Designing a minibinder against a winged helix-turn-helix regulator

The target is a bacterial winged helix-turn-helix transcriptional regulator.

Target sequence: MGFSLAAVQGFFKVLCDDSRLRILQALGGGERALSEILERTGLPQTLASFHLRILREAGVLAAERRGPFVYYRLAEPSLLNLLEACTKYAESMSDPKASKASPDFQWPPWARMCRMMGNRRR

Starting binder sequence: SAEERARRRLRRKYRLYFRYARRHGVSEEILVAALRAAEEDPDELAGEDLAGQILWHLKEAMEAAPPGSPERRRIRRAFEEIARRLQ

A model of the two together, with the target as the first chain:
Amino acid sequence: MGFSLAAVQGFFKVLCDDSRLRILQALGGGERALSEILERTGLPQTLASFHLRILREAGVLAAERRGPFVYYRLAEPSLLNLLEACTKYAESMSDPKASKASPDFQWPPWARMCRMMGNRRR
Amino acid sequence: SAEERARRRLRRKYRLYFRYARRHGVSEEILVAALRAAEEDPDELAGEDLAGQILWHLKEAMEAAPPGSPERRRIRRAFEEIARRLQ
């Protein structure tokens, strides 16, 4: 059962950005206007608009104008399940059993970043 | 000429963008193309924040430059400074 390496690589490249992950987390399974996304992520408007377009063009987000406002949502809410699975895998990589398997093993930056950011943000 | 007048309009309206692009060695032609593309963008949502759309078109210009080229690096550096300063 083949899968496109290029498609998978492109997909992860779209997700591999701190600002874009914050936007996805802020949306969750809901619909949010730009102002709400700005409030929840703390991103400057220009950068949020830039990243929102990347996510729209990649098909990760859907957007709809409602009167003077634009609302955003995940195009496929199941993406949250995928991100949750990625998080669980990343956290299991810091398991003491896993570190015993390779003394030189170094966690990927996103695994350490997510753990540190979670602790600091709370 | 009409084209000279259009370029002068862009230089006035986007003065800081031209300053940062020039600082990083990005040709005026590349910046002008990105600015025009942003103003003429057919995307219905592009008008929500023109500054964000300019960044989008600068990214497109960077990606159009050959991989590993000095031109791509210069555009990237200009992009990063513009994103940092013009918020």
């Amino acid at each position: 059962m083949g899968f496109s390496l290029a498609a998978v690589q492109g997909f992860f490249k779209v997700l591999c950005d701190d600002s874009r992950l914050r936007i996805l987390q802020a949306l969750g399974g809901g619909e949010r206007a730009l102002s709400e996304i700005l409030e929840r992520t703390g991103l400057p408007q220009t950068l949020a608009s830039f990243h929102l377009r990347i996510l729209r063009e990649a098909g990760v987000l859907a957007a709809e104008r409602r009167g003077p406002f634009v609302y955003y949502r995940l195009a496929e809410p199941s993406l949250l399940n995928l991100l949750e699975a990625c998080t669980k895998y990343a956290e299991s990589m810091s398991d003491p059993k896993a570190s015993k398997a390779s003394p030189d093993f170094q966690w990927p930056p996103w695994a350490r970043m997510c753990r540190m950011m979670g602790n600091r943000r709370r | 000429s009409a084209e000279e007048r259009a370029r002068r309009r862009l230089r006035r309206k986007y003065r800081l963008y031209f300053r940062y692009a020039r600082r990083h060695g990005v040709s005026e032609e590349i910046l002008v193309a990105a600015l025009r593309a942003a103003e003429e963008d057919p995307d219905e949502l592009a008008g929500e924040d023109l500054a964000g759309q300019i960044l989008w078109h600068l990214k497109e210009a960077m990606e159009a430059a050959p991989p590993g080229s000095p031109e791509r690096r210069r555009i990237r550096r200009a992009f990063e400074e513009i994103a940092r300063r013009l918020q």

All structures and outcomes here are computed predictions, and none has been measured.

1. Is the H57Y variant predicted to be the better binder? Prediction: No, it is predicted to be much worse. His57, in binder helix 4, only grazes the target's Arg53, yet with tyrosine the binder has no reliable placement. The larger ring may not fit, though so faint a contact explains little.

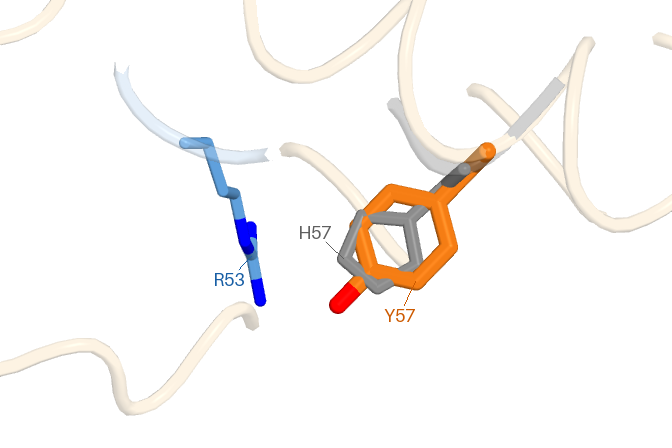
H57Y beside target Arg53, with the old side chain gray, the new one orange and target residues blue. These views use one predicted model apiece and draw its polar contacts as dashes; a bond that most other predictions lack is treated as absent in the text.

2. Where does F79L belong: stronger binder, weaker binder or no change? Prediction: Essentially no change is expected, and the starting design stays. Phe79, in binder helix 5, rests against the target's Phe50. Leucine loses that contact, while binder Gln87 gains one with target Leu47. The pairing of rings seems dispensable here.

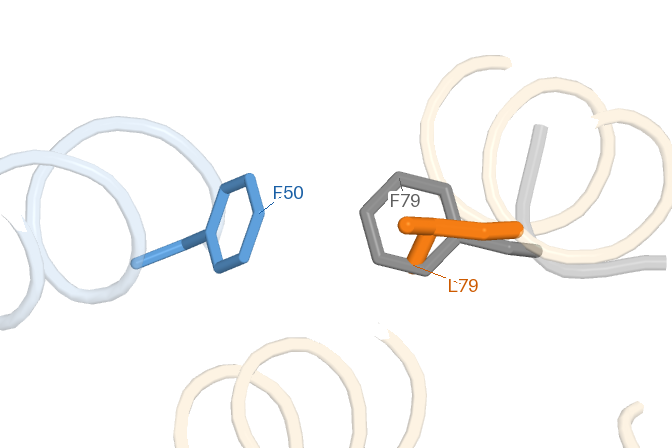
F79L with target Phe50.

3. Is binding lower or higher after K59H? Prediction: Computed binding is much higher, and this becomes the running best. Histidine, like the lysine before it in helix 4, lies against the target's Phe50 and Ile54, and binder Glu63 gains a salt bridge to target Lys13. A flat, mostly uncharged ring may suit this hydrophobic patch better than a flexible, charged chain.

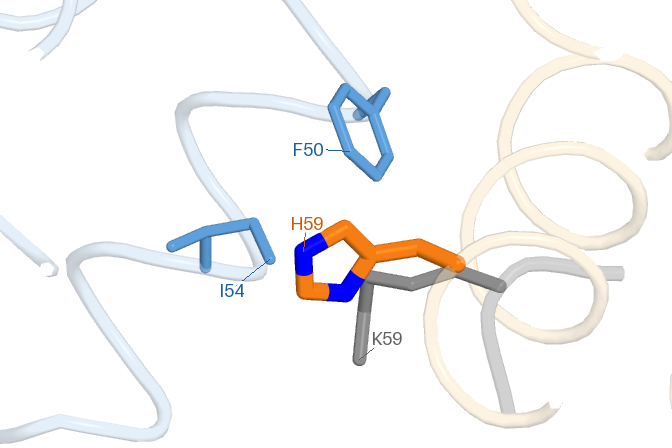
K59H with target Phe50 and Ile54.

4. Do D41Y and L45P together reduce the binder's hold on the target? Prediction: Yes, the modelled hold falls sharply. In the running best, loop residue Asp41 forms a salt bridge with target Arg53, and Leu45 nestles against target Arg56 and Val70. The variant has no dependable pose. Tyrosine removes a charge and proline constrains the loop, so either could be responsible.

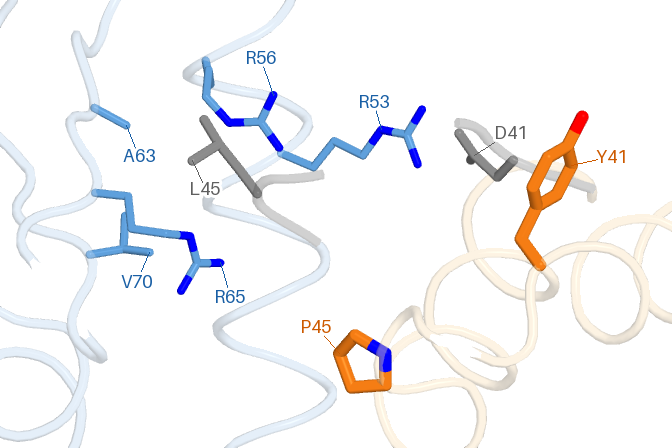
D41Y and L45P overlaid on the earlier pose, with target Arg53, Arg56, Ala63, Arg65 and Val70.

5. Can L45A with A51E be ordered without worrying about losing binding? Prediction: No, binding is expected to drop steeply. Alanine shortens the side chain that reaches target Arg56 and Val70, while glutamate adds bulk and charge where Ala51, in helix 4, meets target Thr46. No convincing complex emerges, and the two effects cannot be separated.

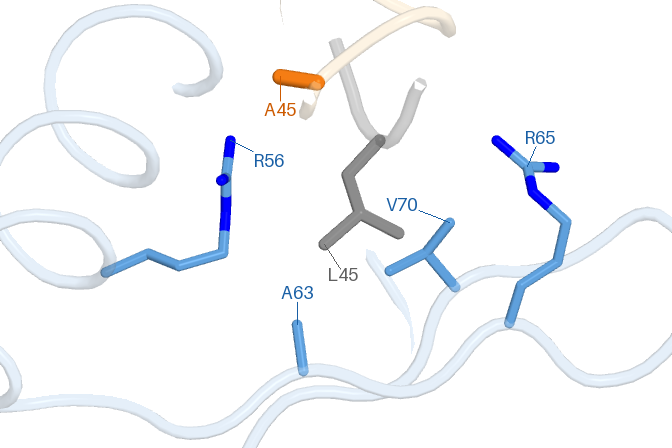
L45A overlaid on the earlier pose, with target Arg56, Ala63, Arg65 and Val70.

6. What do E44P and W56F do to the interaction? Prediction: They tighten the modelled interaction, and both join the running best. Proline in the loop gives up Glu44's backbone hydrogen bond to target Arg65. In helix 4, phenylalanine keeps tryptophan's contacts with target Arg53, Ile54 and Glu57. A stiffer loop or a better-fitting ring could explain the gain, but neither is tested alone.

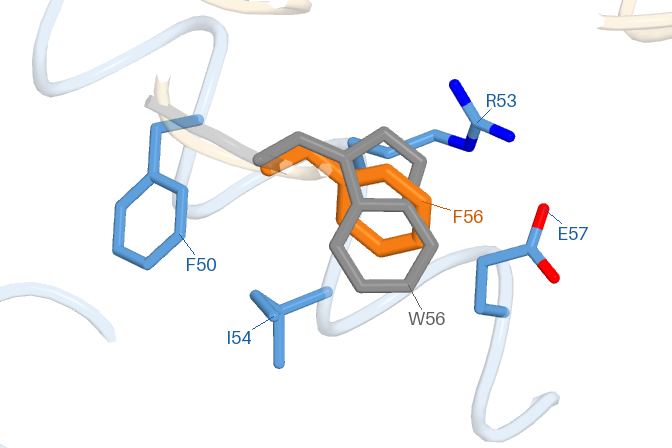
W56F with target Phe50, Arg53, Ile54 and Glu57.

7. Is the variant with L55I and F79L predicted to be the better binder? Prediction: No, it is predicted to be worse. Leu55, in helix 4, touches target Thr46 and Phe50, whereas isoleucine reaches only Phe50. Leu79 again lacks a lasting contact. Since F79L was neutral in the starting design, suspicion falls on L55I or on the combined loss of packing.

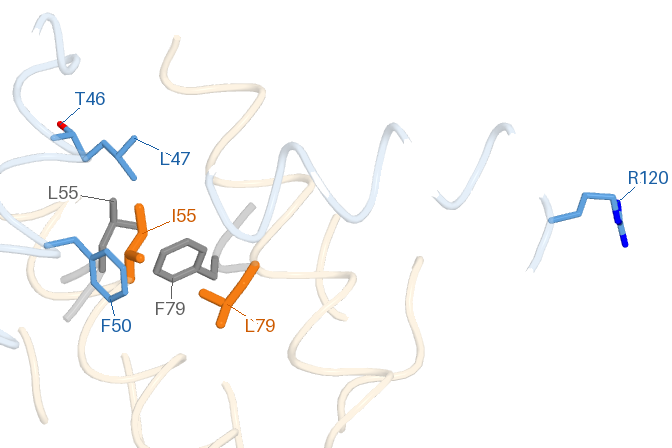
L55I and F79L with target Thr46, Leu47, Phe50 and Arg120.

8. Where does E48R with F56Q belong: stronger binder, weaker binder or no change? Prediction: It is a much weaker binder in the model, with no trustworthy pose. Arginine turns the loop's Glu48 salt bridge with target Arg65 into a likely repulsion. Glutamine removes the ring lying across target Arg53, Ile54 and Glu57. Either loss might be enough.

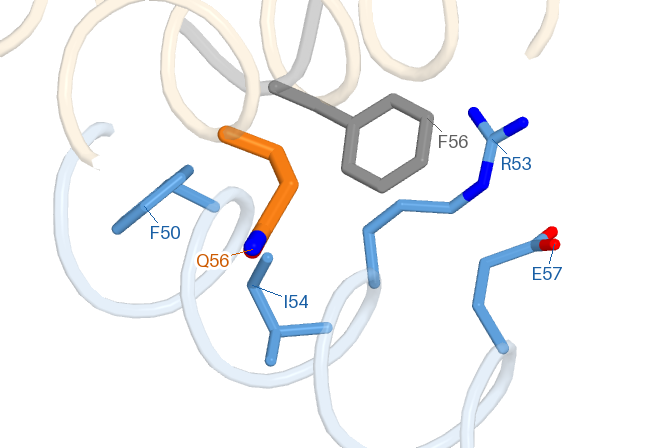
F56Q overlaid on the earlier pose, with target Phe50, Arg53, Ile54 and Glu57.

9. Is binding lower or higher after A51S? Prediction: Neither; computed binding is about the same, so Ala51 stays. Serine preserves the contact with target Thr46, probably because it is nearly as small as alanine. Binder His59 loses touch with target Ile54 at no evident cost.

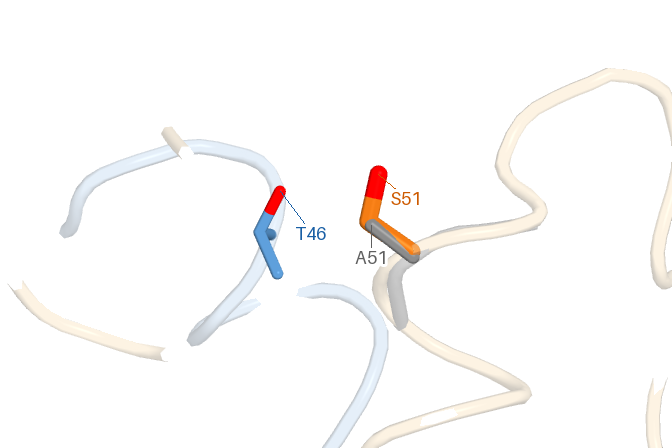
A51S with target Thr46.

10. Does R15P reduce the binder's hold on the target? Prediction: No, the predicted hold becomes firmer, and Pro15 enters the running best. Neither arginine nor proline at this helix 2 position makes steady contact with the target. Proline usually disturbs helices, and the contacts do not explain the gain.

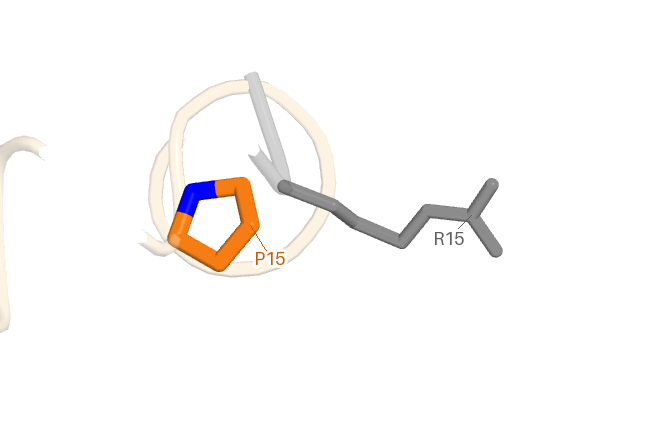
R15P, with the old binder overlaid on the new pose and no target residue near enough to draw.

11. Can D49Y be ordered without worrying about losing binding? Prediction: No, binding is expected to drop. Asp49, in the binder's loop, hydrogen-bonds to target Thr46 and Ser49. Tyrosine leans on those residues and on target Gln45 but loses the bonds. Although binder Gln53 gains a hydrogen bond to Ser49, these hydroxyl groups seem better served by a compact carboxylate.

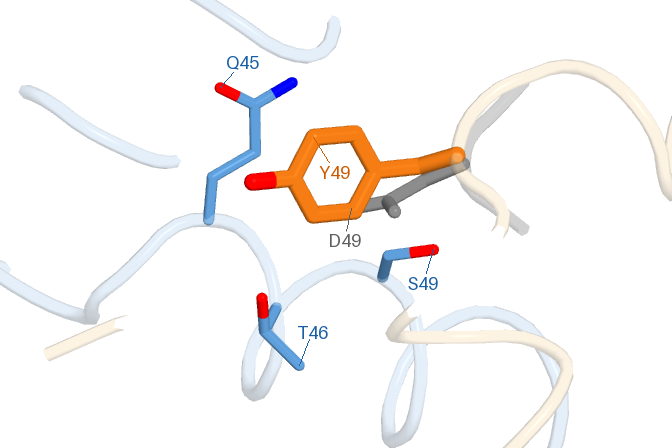
D49Y with target Gln45, Thr46 and Ser49.

12. What does L50I do to the interaction? Prediction: It loosens the modelled interaction, so Leu50 stays. Neither side chain has a persistent target contact. Isoleucine branches close to the backbone and may sit less comfortably in helix 4, an indirect effect that the contacts cannot confirm.

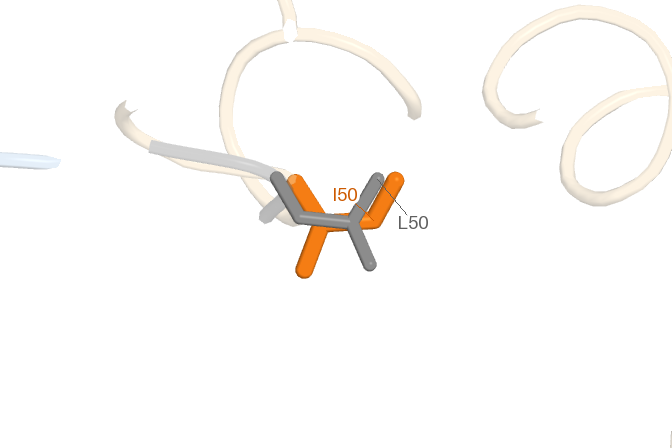
L50I, with no target residue within drawing range.

13. Is the Y17R variant predicted to be the better binder? Prediction: No, it is predicted to be far worse. Position 17, in helix 2, stays off the target with either residue, yet the interface changes. Binder Asp43 loses its salt bridge to target Arg53, and binder Leu45 leaves target Val70. New contacts, from binder Asp41's backbone to Arg53 and from binder Leu86 to target Thr46, apparently do not compensate. Tyr17 may support the fold that positions the loop.

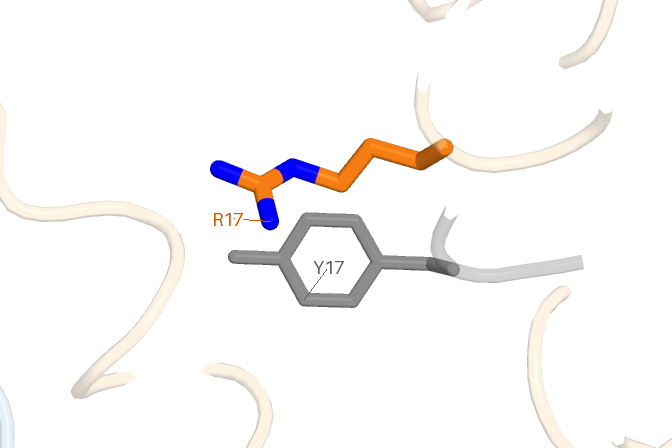
Y17R, with no target residue close enough to show.

14. Where does H59I belong: stronger binder, weaker binder or no change? Prediction: It is computed to be a much weaker binder. Isoleucine keeps target Phe50 but misses Ile54, and the salt bridge from binder Glu63 to target Lys13 disappears. Losing the Ile54 contact was harmless in trial 9, so the lost bridge or the branched shape may matter more.

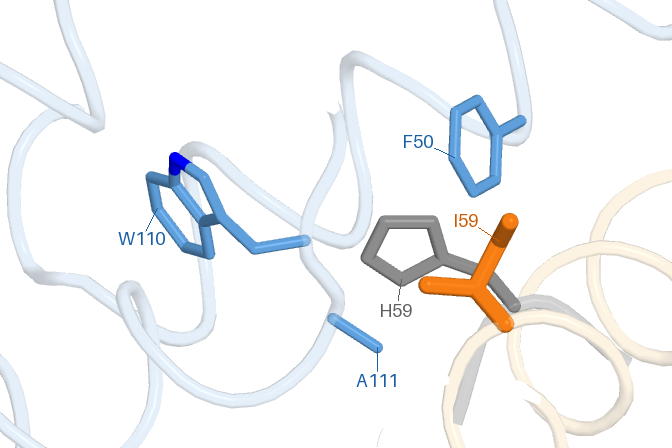
H59I, with the old binder overlaid on the new pose, beside target Phe50, Trp110 and Ala111.

15. Is binding lower or higher after Y17R with I30T? Prediction: Predicted binding is much lower. Neither position 17 nor position 30, in helix 3, holds a target contact before or after. Y17R alone already causes a large drop, so I30T need not be contributing.

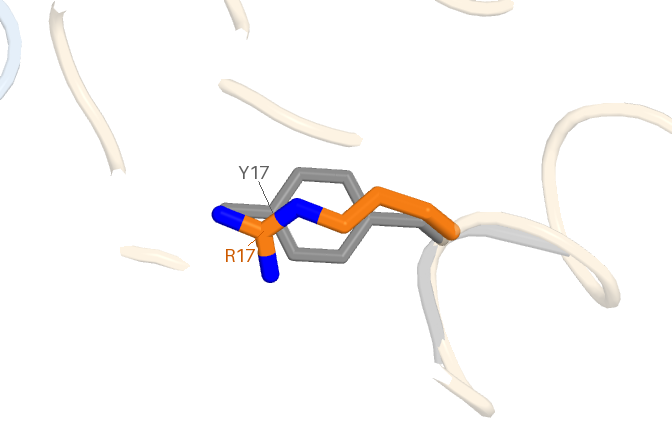
Y17R from the variant with I30T, with no target residue near enough to draw.

16. Do Y17R and L50I together reduce the binder's hold on the target? Prediction: Yes, the modelled hold is greatly reduced. Both positions remain away from the target, and binder Leu86 again picks up target Thr46. Each substitution is unfavorable alone, and combining them brings no rescue.

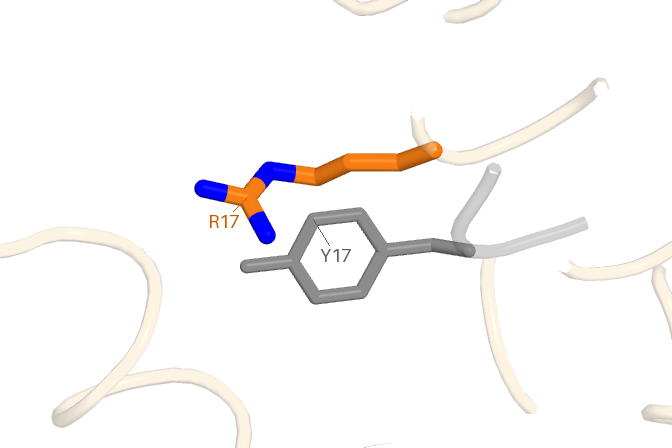
Y17R, with the old binder overlaid on the new pose and no target residue in range.

17. Can I30T be ordered without worrying about losing binding? Prediction: Yes, binding is expected to hold steady, though without a gain the running best keeps Ile30. Threonine shares isoleucine's branched shape and likewise makes no regular target contact. This points to Y17R as the main cause in trial 15.

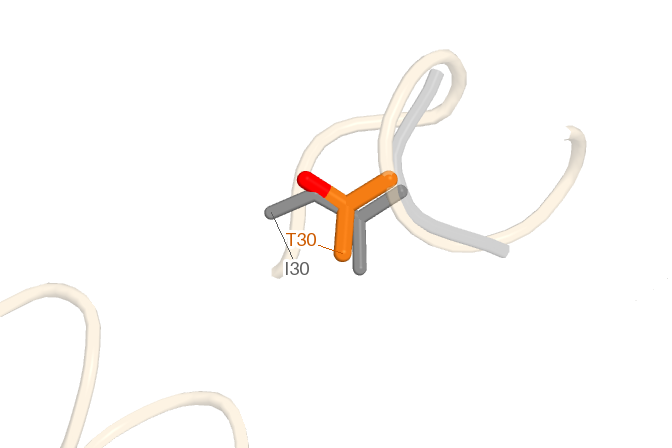
I30T, with no target residue close enough to show.

18. What does A51R do to the interaction? Prediction: It greatly loosens the modelled interaction. Arginine still touches target Thr46, but binder Asp49 loses its hydrogen bond to target Ser49, and binder Asp43 its salt bridge to target Arg53. Binder Asp41 gains a backbone bond to Arg53, and Asp49 now packs against Thr46. With alanine and serine both tolerated, a long, charged chain probably crowds this site and disturbs the loop.

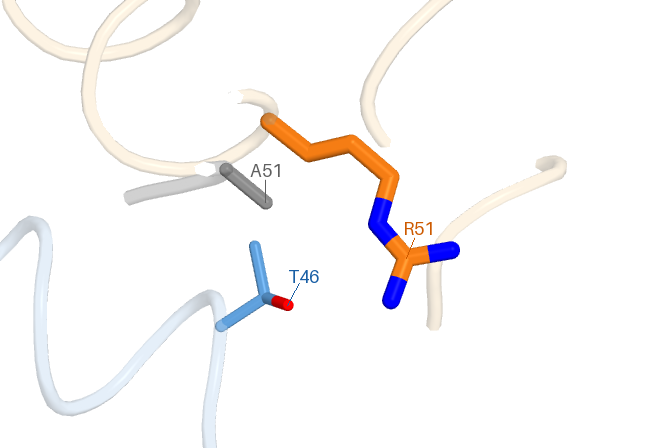
A51R with target Thr46.

19. Is the H59V variant predicted to be the better binder? Prediction: No, it is predicted to be much worse. Valine contacts target Phe50 but not Ile54, and the binder shifts. Binder Leu86 gains a backbone hydrogen bond to target Thr46, while binder Glu63 loses target Lys13. As with isoleucine, hydrophobicity alone seems unable to replace the histidine ring.

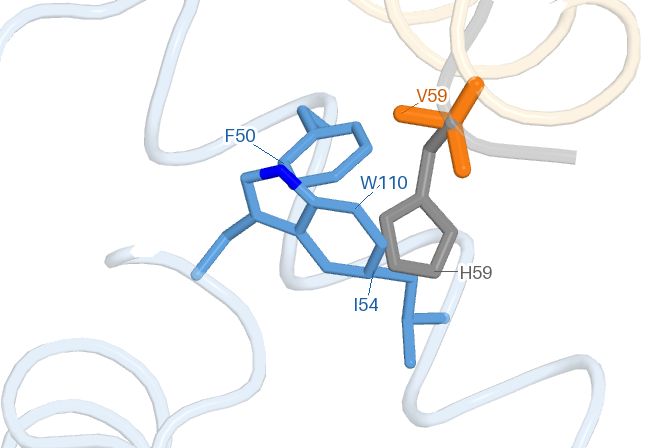
H59V with target Phe50, Ile54 and Trp110.

The best design overall comes from trial 10 and carries R15P, E44P, W56F and K59H. It is predicted to bind far better than the start, with a confidently modelled interface.

Final binder sequence: SAEERARRRLRRKYPLYFRYARRHGVSEEILVAALRAAEEDPDPLAGEDLAGQILFHLHEAMEAAPPGSPERRRIRRAFEEIARRLQ

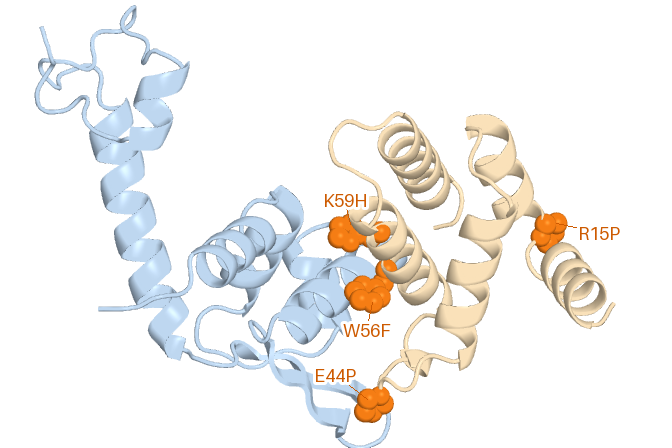
The final complex, with the target pale blue, the binder pale orange and side chains that differ from the start as orange spheres.

For this target, the predictions favor an acidic loop beside a closely fitting helix. In the loop, binder Asp41, Asp43 and Glu48 pair with target Arg53, Arg56 and Arg65, binder Leu45 covers target Val70, and binder Asp49 hydrogen-bonds to target Thr46 and Ser49. Of these, only Asp49 is tested alone.

In binder helix 4, the predictions favor a small residue at 51, leucine at 55, an aromatic ring at 56 and histidine at 59, together covering target Thr46, Phe50 and Ile54. Binder Gln53 adds a hydrogen bond to target Arg53, and binder Glu63 a salt bridge to target Lys13. The preferences at 55 and 56 rest on paired substitutions.

The predictions argue against arginine at binder position 51, tyrosine at 49 or 57, and isoleucine or valine at 59. Away from the interface, they favor keeping Tyr17 and Leu50 and, for reasons the contacts leave open, adopting Pro15.